# Minibinder design against sarcosine oxidase subunit gamma

Target, sarcosine oxidase subunit gamma from Elioraea: MAELARASALAGVARQSRSGRPDGAAGVRLATLDSEGLVSLASRRGCRKTLAARLRVALGLGLPDPGRAVMNADGAAVLWGGLGQDLVLLPSAGLGAAARLEAAIGDAGAVTPLAGARTLITVAGPDAGEALARLLPIDLDATAFPPGSVAHTLAGHVGVLVWRREEDVVLGCYRSFGVALWHACLNAGRGFGVVT

Starting binder: GRYGKAIVRDGGYYYTFQLQRNPDGTYTNSLFVFRNNILLYVSEIRSRSGRFDFDRLRDRLRDADDDFRDFDFDRFRPRFRWFD

Co-folded model of the target and the binder:
């Protein structure tokens, strides 16, 4: 009797189900995204056009407009990084990303590897938008922040890059805040059910 | 707990107003100001009221940056969306 009522595992499950999707699926999926291929890129003074041309040859991608990202079919991306820099993600190059970009851009810019310096988290699922609306002060509505949008803001007190992709949102922060950001995402999603 | 957020766009800026009830019954009122998807300014105050304190946060914004010296929330009348 007590087991069944407090089996509670059942009552607890029912309450958890009531806070999540009716079919038992979690409303939010959190994962890490590998940052080994992440690189900071800054054009030298007067070299923005040259830099963009060399990136186009190397990646098929130019430099994004402010607030935007561009991505090719191979998953390589260039994200607007705020004033004076862009971020390049080359998943297939891994730790070789910085060397590859240095070879491609030459004297048009400066390349700084960010492997091990950043934490990247993906937030996906049908309730990802609602969960992130509780965490981020930006407007995540699809018309205001469509796929390819990038913002630089706070998640709680952690400085974050926010990048909307077709199927998810990427949050990036300094590695030292990675655990705090991860827990903030878990907390924001808990009313919807979170799978990792 | 009462949590509300209102977002308003004006003059190339957008403003996020947040109201969050604290465990002690006070409220944290937050103003975020963005331009070009970069957070430029954030300010928080605590209040005893469950109403957003536009006057105090407006005054702090005006003091922080001359671009906002004539800023007034009355034109917008932000509408809060409330979350459970």

Nothing was measured in a laboratory: every structure and outcome below was a computational prediction.

## Round 1: Y3I and K5A

The predicted binding outlook for Y3I with K5A was negative, so the starting design remained the incumbent. In the binder's first strand, Tyr3 had rested against target Arg134, which Ile3 only grazed. Lys5 had hydrogen bonded to the backbone of target Ala133 and Leu136, whereas Ala5 made no lasting contact. Lysine's long, amine-tipped side chain suits backbone carbonyls, but either loss could have caused the decline.

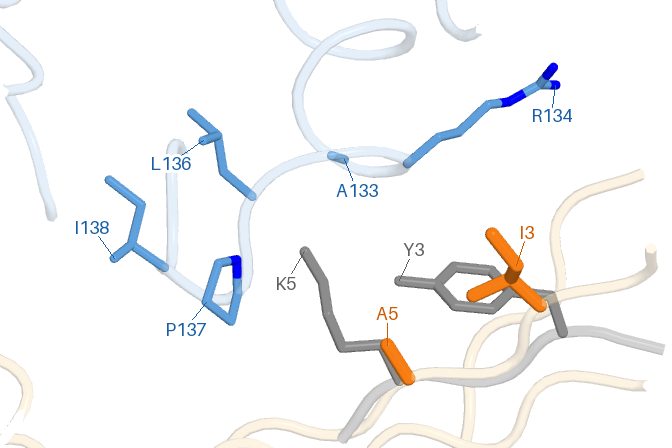
K5A and Y3I, with old side chains in gray, new ones in orange, and target Ala133, Arg134 and Leu136 among the residues in blue. Throughout, dashed lines are the polar contacts of just the one model drawn; the discussion ignores those that don't recur across predictions.

## Round 2: T16V and D84Q

Predicted binding, given T16V and D84Q, dropped sharply. The binder's second-strand Thr16 had lain against target Pro137 and hydrogen bonded to its backbone, while terminal Asp84 had bonded through its own backbone to target Arg134. The variant could not be placed reliably. Valine resembles threonine but lacks the hydroxyl, a plausible cost, although D84Q may have contributed.

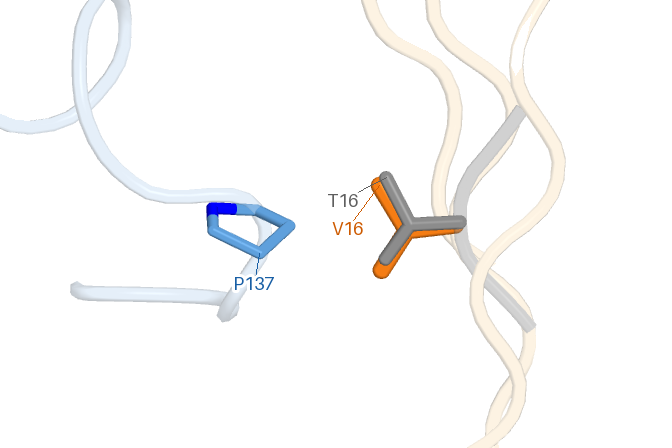
T16V beside target Pro137.

## Round 3: K5L, F34L and I38N

For K5L, F34L and I38N, the model expected binding to fall. The binder adopted another pose, in which Leu5 met target Ser176 and the lysine's hydrogen bonds were gone. Third-strand Phe34 had covered target Pro137, Ile138 and Thr153, but the smaller Leu34 lay against target Leu154. Fourth-strand Ile38 had leaned on target Trp80, whereas polar Asn38 only brushed Leu154. The rearrangement left no single substitution to blame.

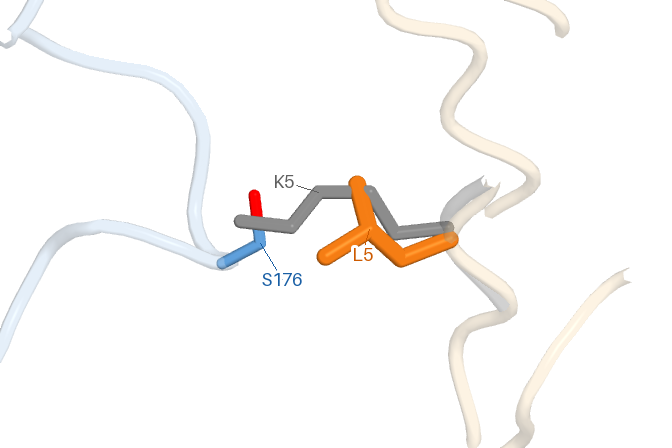
K5L near target Ser176, with the old binder superimposed on the new pose.

## Round 4: Y14Q and V42N

The computed outlook for Y14Q with V42N was positive, and this variant became the incumbent. In the binder's second strand, Tyr14 had pressed against target Ile138; Gln14 lightly touched that residue and its neighbors Pro137 and Asp139. Binder Asn37 also gained contact with Ile138, perhaps because the slimmer glutamine left room. Fourth-strand position 42 skimmed target Leu154 both before and after, and the two substitutions' effects could not be separated.

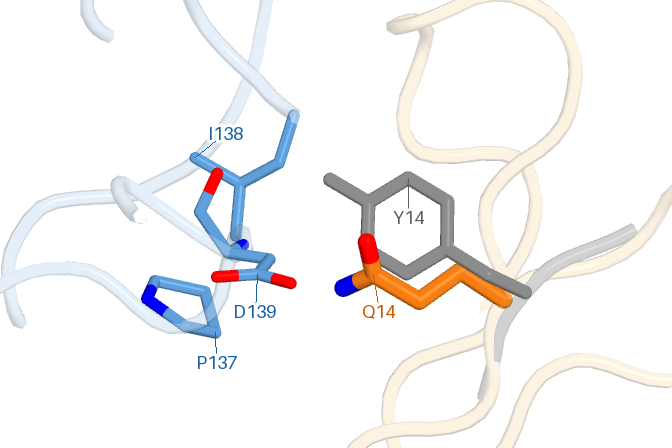
Y14Q beside target Pro137, Ile138 and Asp139.

## Round 5: Q18N, N36E and N37M

Given Q18N, N36E and N37M, modelled binding dropped steeply, and no dependable pose emerged. Binder Gln18 had only glancing contact with target Leu136 and Pro137, as had binder Asn36 with target Trp80. The loop residue Asn37 had done more, nestling against target Ile138 and Ala151 and hydrogen bonding to the backbone of target Val150 and His152. Methionine lacks asparagine's side-chain amide, making N37M a reasonable but unproven suspect.

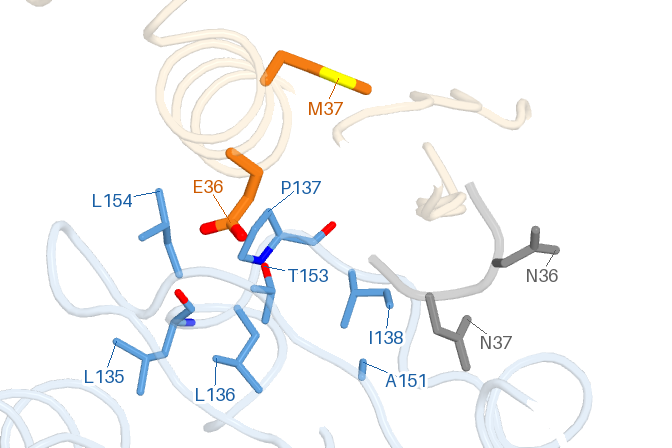
N37M and N36E overlaid on the incumbent's pose, near target Ile138, Ala151 and Thr153.

## Round 6: K5Q and N42S

For K5Q with N42S, the model expected binding to fall heavily and could not settle on a placement. Binder Asn42 had scarcely reached target Leu154, while Lys5 had bonded to the backbone of target Ala133 and Leu136. Glutamine can donate hydrogen bonds too, but being shorter and uncharged, it may have been a poor stand-in.

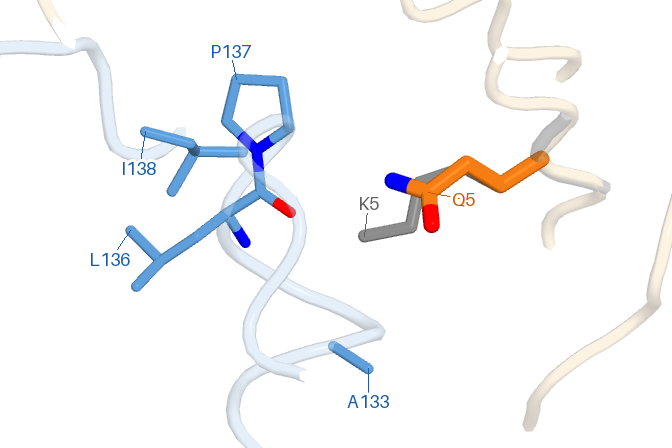
K5Q overlaid on the incumbent's pose, near target Ala133 and Leu136.

## Round 7: N37W and R81H

The predicted outlook for N37W with R81H was strongly negative. Binder Trp37 kept the backbone pairing with target His152 and added contacts with target Trp80, Ala144 and Phe145, while binder Lys5 gained a bond to the backbone of target Ile138. However, the hydrogen bond to target Val150 disappeared, as did the salt bridge from fifth-strand Arg81 to target Glu130; His81 found no stable partner. More contact surface apparently did not repay those polar losses.

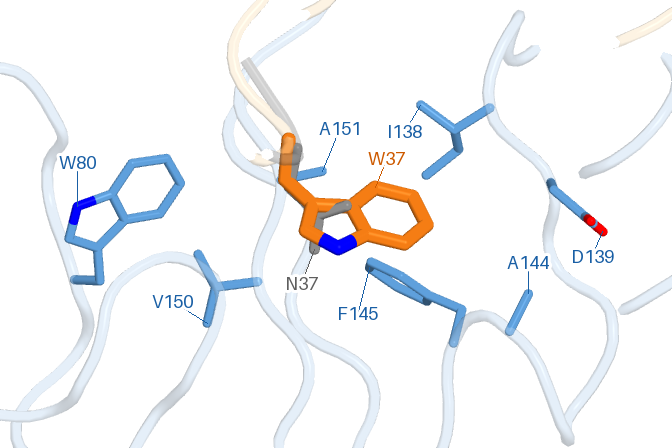
N37W among target Trp80, Ile138, Ala144, Phe145 and Val150.

## Round 8: Q18R, F83R and D84R

Predicted binding, given Q18R, F83R and D84R, rose, and all three were carried forward. In the binder's second strand, Arg18 extended the glutamine's light contacts to target Arg134 and Leu135. Asp84 had only brushed Arg134 in the incumbent, but Arg84 bonded to it through its backbone and also to the backbone of target Gly191. Binder Gly1 gained a backbone bond to Arg134, and Asn37 reached target Trp80.

These gains seemingly outweighed two losses: binder position 83 left target Ala133 and Arg134, and Arg81 lost its salt bridge. A favorable group can therefore include unhelpful members.

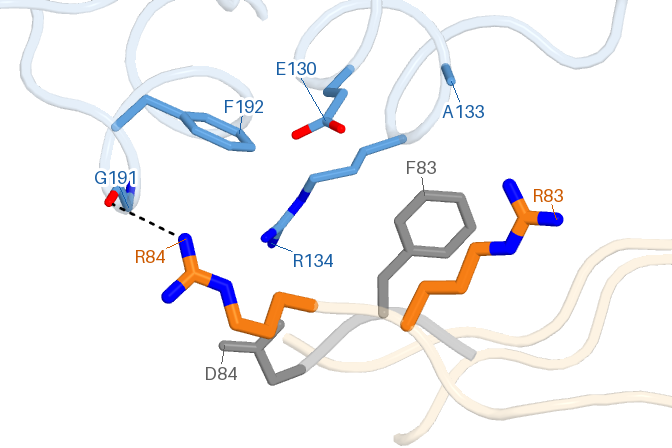
D84R and F83R near target Glu130, Ala133, Arg134 and Gly191.

## Round 9: Y3N, L39R and R84H

For Y3N, L39R and R84H, the model expected a large fall in binding and gave no trustworthy pose. The binder's fourth-strand Leu39 had paired backbones with target His152 and sat against target Thr153 and Leu154, a partly nonpolar patch that may not suit arginine. Binder Tyr3 and Arg84 had both engaged target Arg134, so the damage could have come from several places.

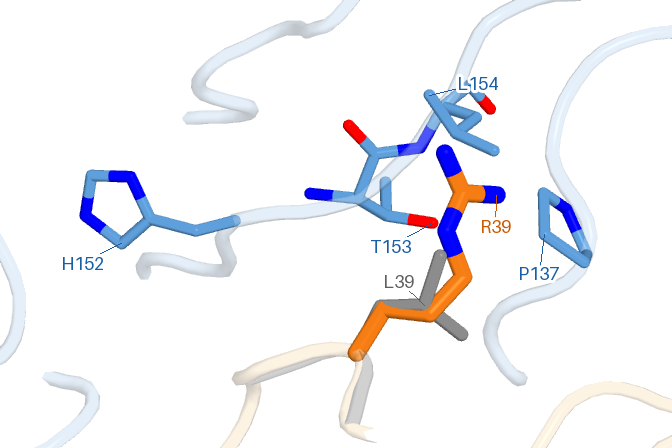
L39R overlaid on the incumbent's pose, beside target His152, Thr153 and Leu154.

## Round 10: R18Q and R83F

The modelled outlook for R18Q with R83F was negative. Binder Phe83 returned to target Ala133 and Arg134, and the salt bridge from Arg81 to target Glu130 re-formed. However, Gln18 no longer reached target Arg134 or Leu135, and binder Gly1 lost its hydrogen bond. Arg18 may have mattered more than its faint contacts implied.

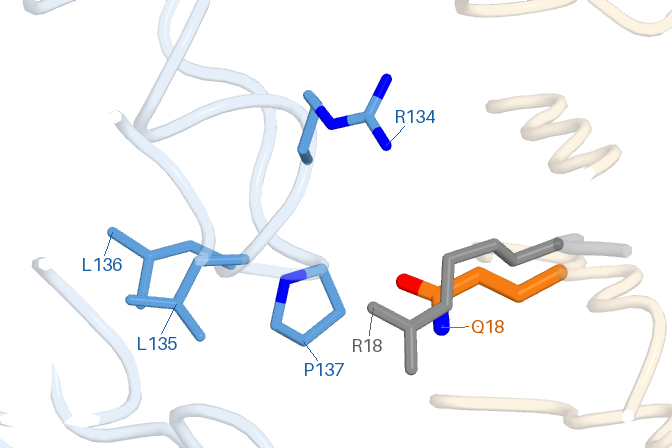
R18Q beside target Arg134, Leu135, Leu136 and Pro137.

## Round 11: Y3L and R83F

Given Y3L and R83F, computed binding rose, producing a new incumbent. Binder Phe83 again covered target Ala133 and Arg134 and the Arg81 salt bridge returned, this time with Arg18 retained. Leu3 touched target Arg134 more lightly than tyrosine had, and binder Asn37 left target Trp80. The contrast with round 10 pointed toward R18Q as that round's liability, although Y3L also distinguished the two variants.

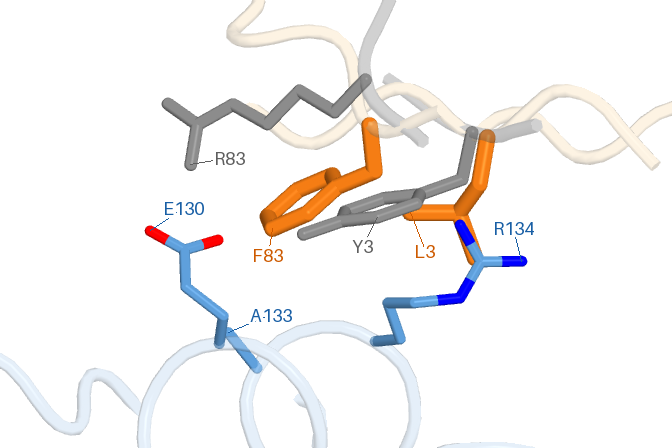
R83F and Y3L near target Glu130, Ala133 and Arg134.

## Round 12: G1Q and T16I

For G1Q with T16I, the model expected binding to fall sharply. At the binder's amino terminus, Gln1 lost the glycine's bond to target Arg134. Ile16 lay against target Pro137 and Ile138 but lacked threonine's hydrogen bond. Binder Gln14, which in the incumbent had settled against target Ile138 and Asp139 and bonded to the latter's backbone, lost those interactions. As in round 2, removing the hydroxyl was a plausible cause but was not tested alone.

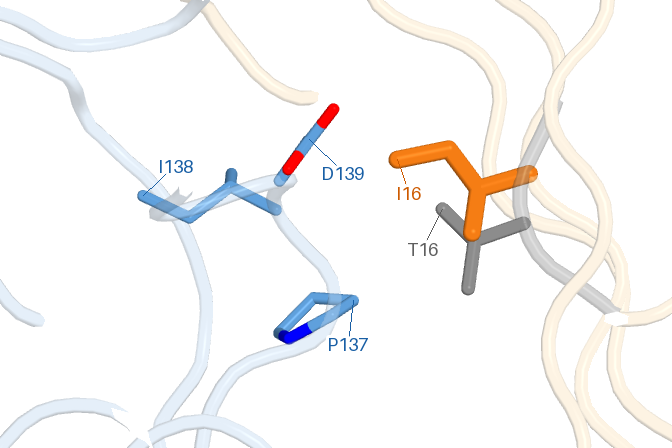
T16I beside target Pro137, Ile138 and Asp139.

## Round 13: I38V and F83M

The predicted outlook for I38V with F83M was neutral, and the incumbent stayed. Binder Val38 still rested on target Trp80, while Met83 kept target Ala133 but not Arg134. The Arg81 salt bridge was lost, and binder Asn36 picked up target Pro66. Both substitutions preserved nonpolar character, which may explain why they were tolerated.

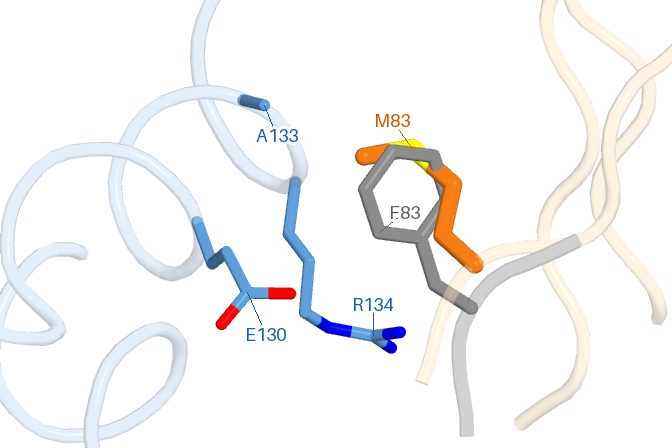
F83M near target Glu130, Ala133 and Arg134.

## Round 14: R18Q and F34Y

Modelled binding, given R18Q and F34Y, dropped greatly, and the pose changed. Binder position 18 left target Arg134 and Leu135 to hydrogen bond with target Tyr174. Tyr34 met target Thr153 and Leu154, giving up the phenylalanine's contacts with Pro137 and Ile138. An added hydroxyl may have fitted that largely nonpolar site poorly, but R18Q had accompanied a decline before.

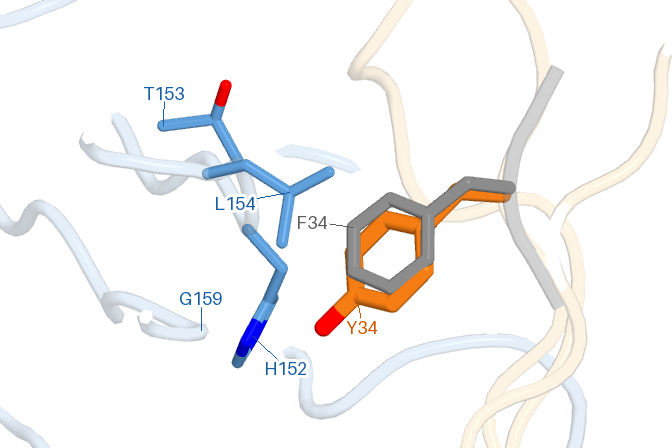
F34Y near target His152, Thr153 and Leu154, with the old binder superimposed on the new pose.

## Round 15: K5Y and L39Y

For K5Y with L39Y, the model expected binding to fall steeply, and the pose was uncertain. Tyr5 removed the binder amine that suited the backbone of target Ala133 and Leu136. Tyr39 introduced a bulky ring where leucine had fitted against target Thr153 and Leu154. Either could have disrupted the interface.

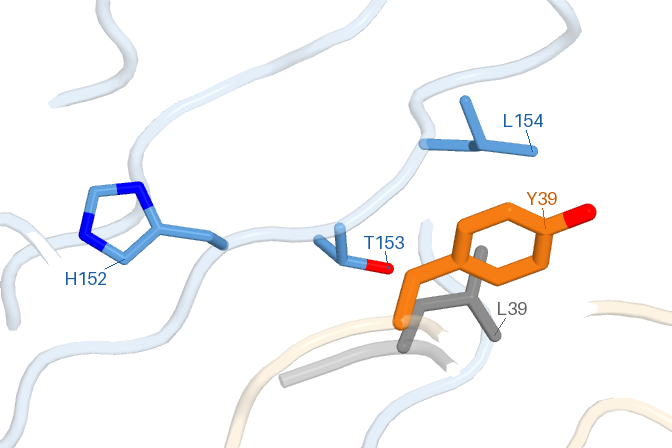
L39Y beside target His152, Thr153 and Leu154.

## The best design and what this target wants

The round 11 incumbent ranked best, with far better predicted binding than the start. It carried Y3L, Y14Q, Q18R, V42N and D84R.

Final binder: GRLGKAIVRDGGYQYTFRLQRNPDGTYTNSLFVFRNNILLYNSEIRSRSGRFDFDRLRDRLRDADDDFRDFDFDRFRPRFRWFR

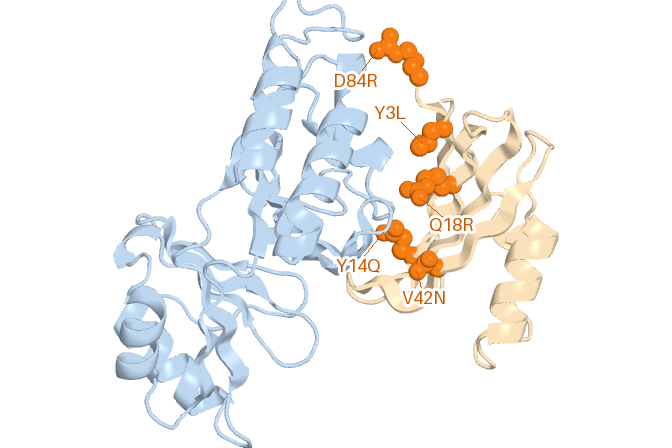
The final complex, with the target pale blue, the binder pale orange, and side chains differing from the start as orange spheres.

Because substitutions always came in groups, preferences at single positions remained inferences. The predictions favored polar binder side chains that reached the target's backbone: Lys5 to Ala133 and Leu136, Gln14 to Asp139, Thr16 to Pro137, and Asn37 to Val150. Beside these, they favored nonpolar packing: binder Phe32 and Phe34 on target Pro137, isoleucine or valine at 38 on target Trp80, and Leu39 on target Thr153 and Leu154. Binder positions 37 and 39 also paired backbones with target His152.

Around target Arg134, the favored binder combination was Gly1, Arg18, Arg84 and a nonpolar residue at 83. Binder Arg81 formed a salt bridge with target Glu130, though its loss was sometimes tolerated. Binder Ile7 and Arg9 met target Asp139, the arginine through a salt bridge, but like Phe32 they were never varied.

The predictions disfavored variants that replaced binder Lys5 or Asn37, removed the Thr16 hydroxyl, altered Phe34, returned Arg18 to glutamine, or put a charged or aromatic side chain at position 39.